Interviewer: A lone tryptophan sits among the valines and leucines of the strands that form this site on SsgA, a sporulation and cell division protein from Streptacidiphilus.

The target is: MANKTPTLRCELTAVLITGPCRPARLDLRYDPDEGFTVVLRIRAAIEATEPLPTLWRLSRDLLDEGLHVPTGIGDVRVRPLSDDWTLIERLAPDVRAVLVVGAADLRHFLGETFRLVPRGEDGCTVDWDAALRSLEA

The starting minibinder is: MSAKEIIERLADFIRRYIEVYRQREEAKRAGDEELEEAALEKLREMGGEEGEVLQELLDEHWEEIEAALQ

Predicted structure:
């Protein structure tokens, strides 16, 4: 163990849509020393020879808010799809990927990150009231 | 098709798709090669035909879906 707070990790099953659908494994990582970011490493769940998008660095606050209401920053959107599923979309004119993740699993992982680094102590300030008001139209 | 209908159709597809994936994983753990291959073939069929239709609907209606969900 290093002499700093350890990185949180978990592995989840997801569906990746980049045209075809395929099952994926996500390695989620949260480093308290970079407390505003969750890192997603995307791997094929069934042996595949085709390249995948492999590494996404996402705002923890964006993921947390997206569990409850559609939200987004730049080319990344996070939104509930249903009680069971959350969508994480990277949608730009030349890049389209949709990742479907179990909502409870993502919520649990984020909860663990908030136990390590509480909201507002990660060095990121976002006006969530303004973001949420934009979703009410 | 409305944005709500597209979203509901996608959620239903994901539920069914993950169920087949879990069946494949169970067959693999049990060493049941016939069930494993059947599940893999089903995943290919679902992900190709129905998945592509849903992706096209999302692509064609992205802004409408985004506005409806915000």
């Amino acid at each position: 163990m290093a002499n700093k707070t350890p990185t949180l990790r978990c592995e989840l099953t997801a569906v990746l849509i980049t045209g075809p659908c395929r099952p994926a494994r996500l390695d989620l990582r949260y480093d308290p020393d970079e407390g505003f970011t969750v890192v997603l490493r995307i791997r094929a769940a069934i042996e595949a020879t085709e390249p995948l998008p492999t590494l996404w660095r996402l705002s923890r606050d964006l993921l947390d808010e997206g569990l409850h209401v559609p939200t987004g920053i730049g080319d990344v959107r996070v939104r509930p799809l249903s009680d069971d599923w959350t969508l994480i979309e990277r949608l730009a004119p030349d890049v389209r990927a949709v990742l479907v993740v179990g909502a409870a699993d993502l919520r649990h992982f984020l909860g663990e990150t908030f136990r390590l680094v509480p909201r507002g102590e990660d060095g990121c300030t976002v006006d969530w009231d303004a973001a949420l008001r934009s979703l009410e139209a | 098709m409305s944005a709500k209908e597209i979203i509901e159709r996608l959620a239903d597809f994901i539920r069914r798709y993950i169920e087949v994936y879990r069946q494949r994983e169970e067959a693999k753990r049990a060493g049941d090669e016939e069930l494993e291959e059947a599940a893999l073939e089903k995943l290919r069929e679902m992900g190709g035909e129905e998945g592509e239709v849903l992706q096209e609907l999302l692509d064609e209606h992205w802004e409408e879906i985004e506005a409806a969900l915000q």

How do they meet?

Designer: Two binder helices lie across those strands, near the target's W85, C21 and I46. Every structure and outcome here is computed, with no measurement behind it. Each variant is compared with the template, the best design so far.

Interviewer: Take Q to I at position 70, the binder's tip, which has no steady target contact.

Designer: The modelled interaction is about the same. Isoleucine reaches the target's P70, but this peripheral contact seems to add little.

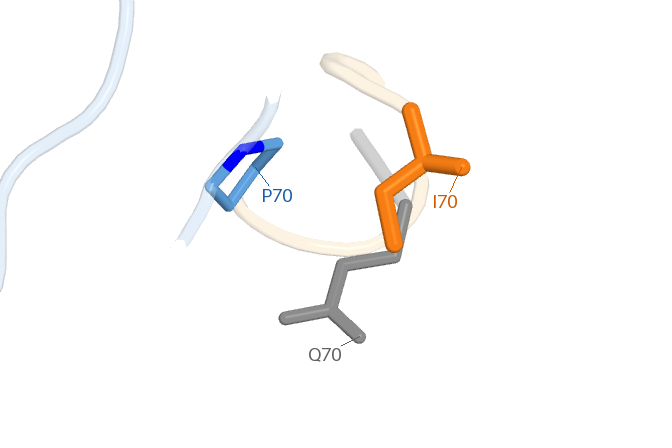
Q to I at position 70 near P70, with the old binder overlaid on the new pose; old side chains are gray, new ones orange and target residues blue. Here and below, any dashes link polar atoms that lie close in one sampled model; some don't hold up in repeat predictions, and the text doesn't count them.

Interviewer: What about F to Y at position 13 with G to A at position 51? F13 rests on the target's C21, while G51 grazes G19 and C21.

Designer: The modelled interaction gets much weaker, with no reliable placement of the binder. The added hydroxyl or methyl may crowd the C21 region, but I can't say which.

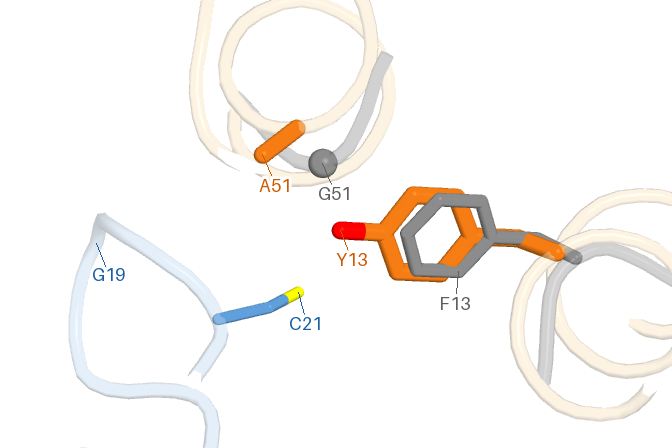
F to Y at position 13 and G to A at position 51, overlaid on the earlier pose near G19 and C21.

Interviewer: And I to A at position 14 with R to Y at position 24? I14 contacts the target's V15, W85 and V100; R24 contacts I46.

Designer: Together they make the modelled interaction stronger, and this becomes the template. A14 keeps W85 and V100, and Y24 keeps I46. A smaller residue might let helix 1 settle closer, or the ring might cover I46 better.

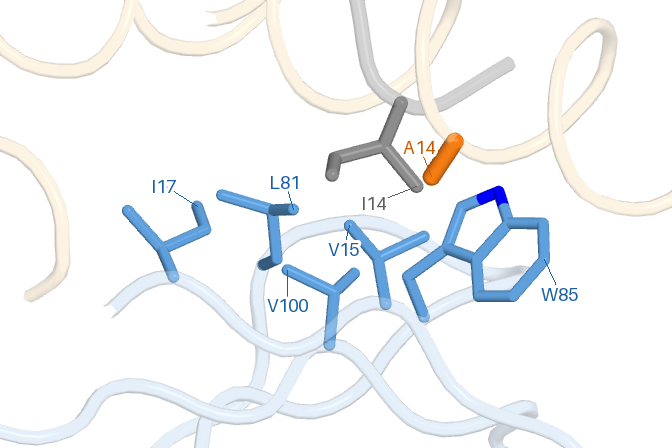
I to A at position 14 beside V15, I17, L81, W85 and V100.

Interviewer: L43, on helix 2, also leans on the target's I46. What does L to M at position 43 do?

Designer: It weakens the modelled interaction. Methionine still touches I46, so contacts don't explain the loss; perhaps branched, less flexible leucine fits better.

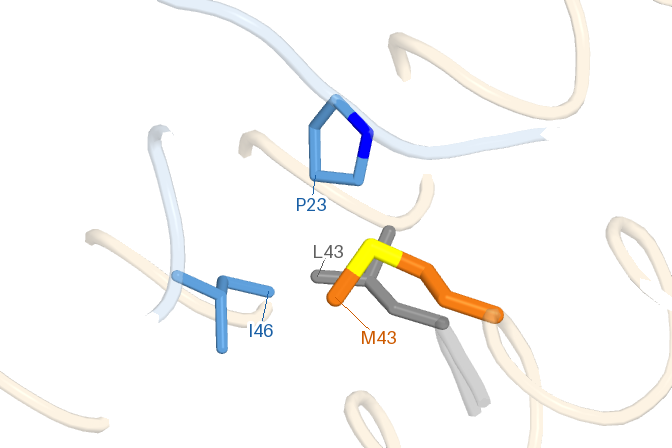
L to M at position 43 beside P23 and I46.

Interviewer: Q55 lies against the target's I17 and G19. How about Q to Y at position 55?

Designer: The modelled interaction holds level. Tyrosine adds T18 to those contacts without apparent benefit, so glutamine stays.

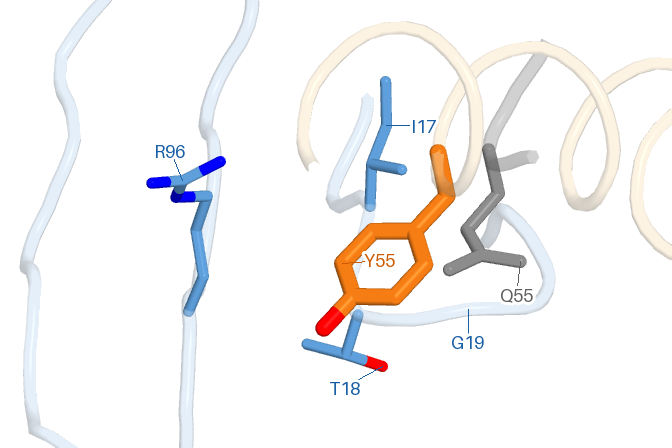
Q to Y at position 55 with I17, T18, G19 and R96.

Interviewer: Suppose we go back, Y to R at position 24, where the ring covers the target's I46.

Designer: There's no real change in the modelled interaction, though arginine only brushes A45 and I46. That points to A14 as the source of the earlier gain. The template keeps Y24.

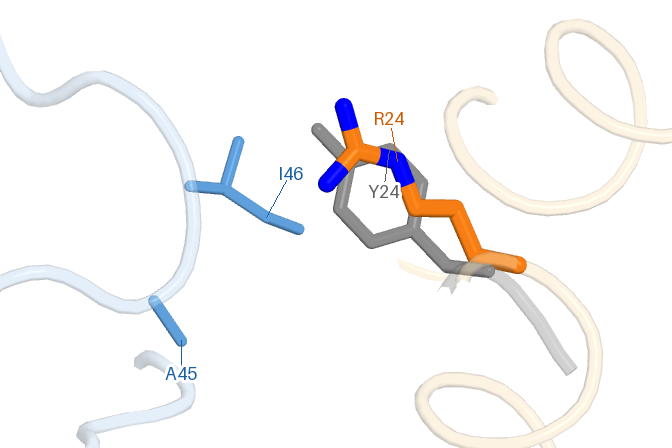
Y to R at position 24 near A45 and I46.

Interviewer: R15 hardly reaches the target's W85. What comes of R to N at position 15?

Designer: The modelled interaction stays much as it was, and so does the template. Asparagine hydrogen-bonds to W85, but the binder's A14 and I18 lose some packing, which may cancel any benefit.

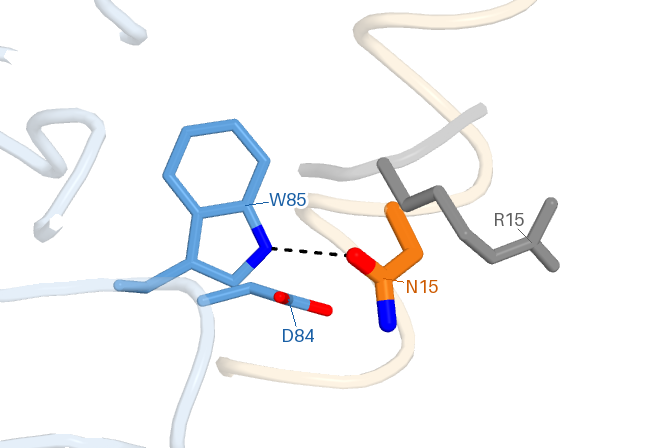
R to N at position 15 near D84 and W85.

Interviewer: Consider L to G at position 10, where leucine sits on the target's L81 and V100.

Designer: The modelled interaction gets weaker. Glycine scarcely touches L81, probably leaving a hydrophobic patch uncovered, and it also tends to loosen helices.

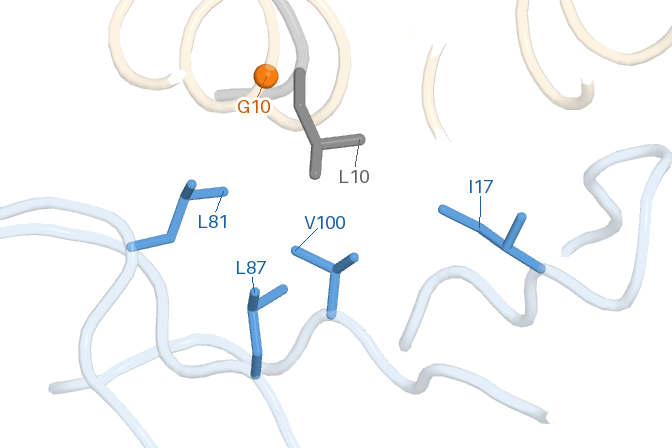
L to G at position 10 among I17, L81, L87 and V100.

Interviewer: What of L to Q at position 43 with L to W at position 58? L43 contacts the target's I46, and L58 skims I17.

Designer: This pair weakens the modelled interaction. Q43 touches P23 and I46 and W58 reaches L87, but the binder's Y17 loses V15 and its hydrogen bond to C21. Either a polar group by I46 or the bulky ring could be responsible.

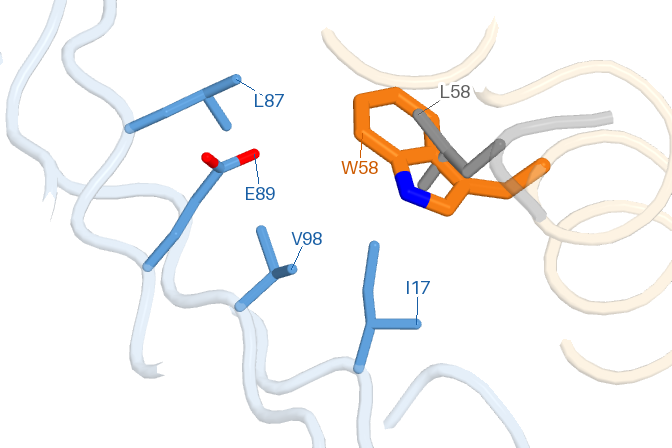
L to W at position 58 with I17, L87, E89 and V98.

Interviewer: I18 nestles against the target's T13, A14, V15 and W85. And I to Y at position 18?

Designer: A weaker modelled interaction results. Tyrosine retains only T13 and W85, and the binder's distant E66 loses its salt bridge to R77. The ring may be too long for this spot, shifting the binder.

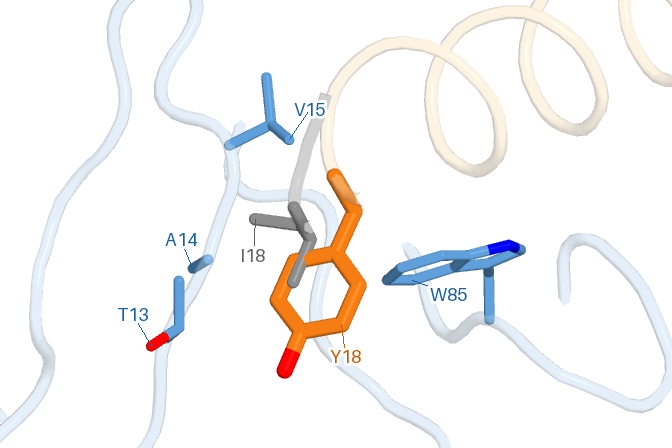
I to Y at position 18 beside T13, A14, V15 and W85.

Interviewer: Take L to Y at position 10 with Y to L at position 17. L10 covers the target's L81 and V100. Y17 contacts V15, R22 and P23, and hydrogen-bonds to the C21 backbone.

Designer: The modelled interaction is essentially unchanged, so the template stands. Both residues keep their packing partners, though the hydrogen bond goes. The swaps could be neutral or could offset each other.

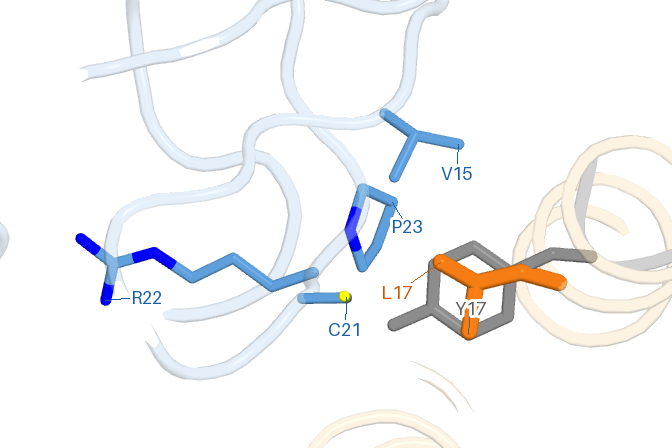
Y to L at position 17 with V15, C21, R22 and P23.

Interviewer: What about F to A at position 13, where the ring meets the target's C21?

Designer: The modelled interaction gets far weaker, and no dependable pose emerges. Phenylalanine probably anchors the binder against the nonpolar cysteine. The tyrosine variant also lost its pose, although it carried a second swap.

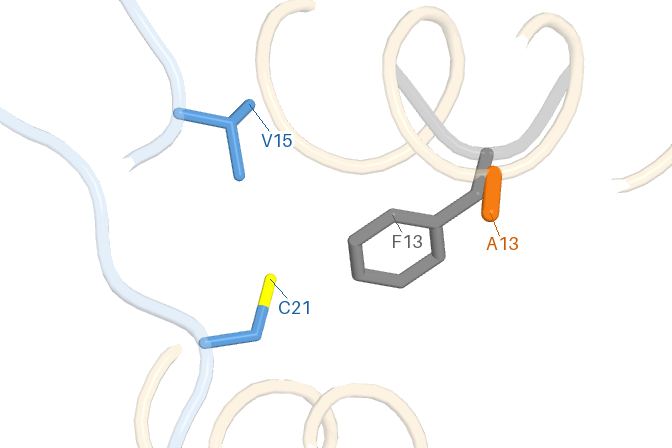
F to A at position 13 near V15 and C21.

Interviewer: In the template, G47 just grazes the target's C21. How does G to T at position 47 fare?

Designer: The modelled interaction gets much stronger, making this the template. Threonine still only grazes C21, while the binder's W62 gains L87 and Q55 loses I17. Those contacts don't explain so large a gain; replacing flexible glycine may steady the backbone.

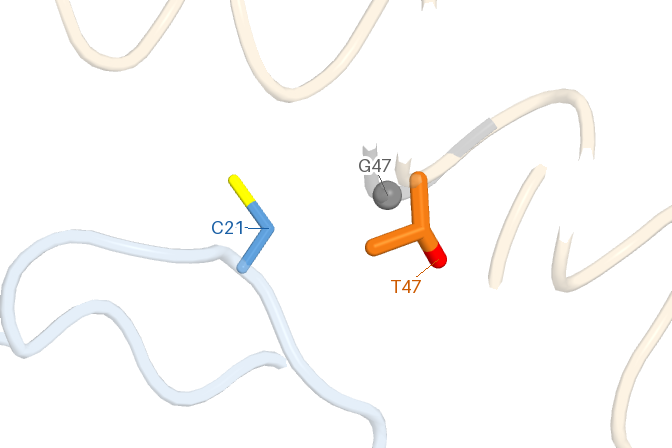
G to T at position 47 near C21.

Interviewer: D12 has no lasting contact with the target. What does D to S at position 12 do?

Designer: It leaves the modelled interaction about where it was. Serine makes no steady contact either, so the charge seems unimportant. Aspartate stays.

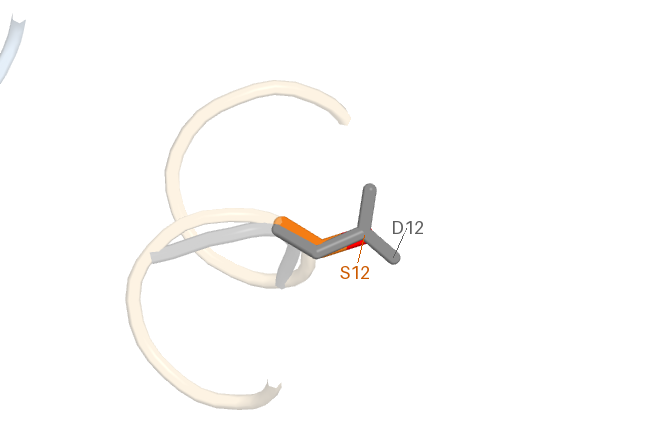
D to S at position 12, with no target residue close enough to draw.

Interviewer: And Y to L at position 17 alone? Tyrosine still contacts the target's V15, R22 and P23 and hydrogen-bonds to C21.

Designer: The modelled interaction strengthens, and this becomes the template. Leucine keeps V15 and P23 but gives up R22 and the hydrogen bond. The binder's L10 now reaches I17, and L54 reaches C21, so the smaller residue may allow closer packing. Earlier, Y10 or the absence of T47 may have masked this benefit.

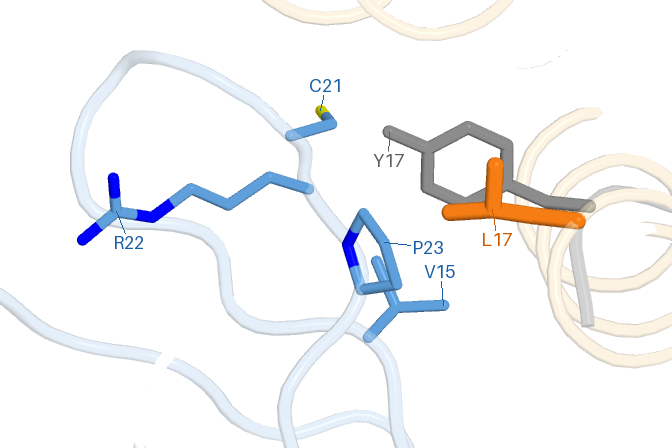
Y to L at position 17 beside V15, C21, R22 and P23.

Interviewer: How about L to K at position 54 with E to D at position 66? L54 touches the target's C21. E66 forms salt bridges with R77 and R79, close to the like-charged E89.

Designer: The modelled interaction gets much weaker. D66 keeps both bridges and remains near E89, whereas K54 has no steady contact. I suspect the charge replacing leucine by C21, but neither swap is tested alone.

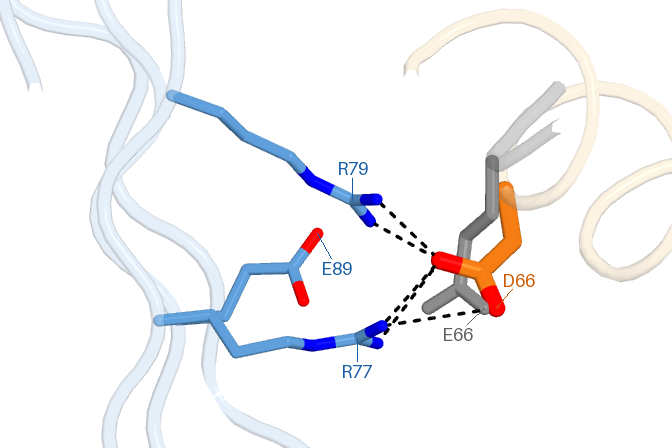
E to D at position 66 with R77, R79 and E89.

Interviewer: Which design comes out best?

Designer: The one carrying A14, L17, Y24 and T47. Its modelled interaction is far stronger than the starting design's, with a confidently predicted interface.

Its sequence is: MSAKEIIERLADFARRLIEVYRQYEEAKRAGDEELEEAALEKLREMTGEEGEVLQELLDEHWEEIEAALQ

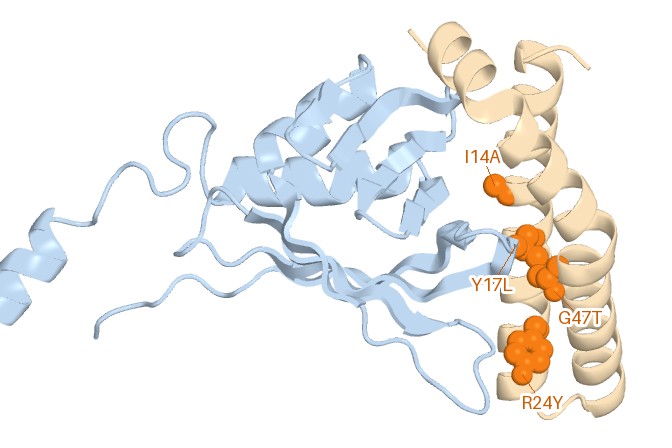
The final complex, with the target pale blue, the binder pale orange and side chains that differ from the start as orange spheres.

Interviewer: So what does this target want from a binder?

Designer: The predictions favor well-fitted nonpolar side chains. Keep F13, and probably L54, against the target's C21. Cover L81 and V100 with a substantial side chain at position 10, such as leucine. Use small A14 by W85 and V100, L17 on V15 and P23, I18 by T13 and W85, and L43 on I46. Threonine is strongly favored over glycine at position 47, where it touches R22 in the final model. An acid at position 66 pairs with R77 and R79, though its contribution isn't isolated.

Avoid glycine at position 10, alanine at 13, tyrosine at 18 and methionine at 43, and be wary of charge at 54. Positions 12, 15, 24, 55 and 70 tolerate the swaps tried, and an extra contact alone doesn't promise stronger predicted binding.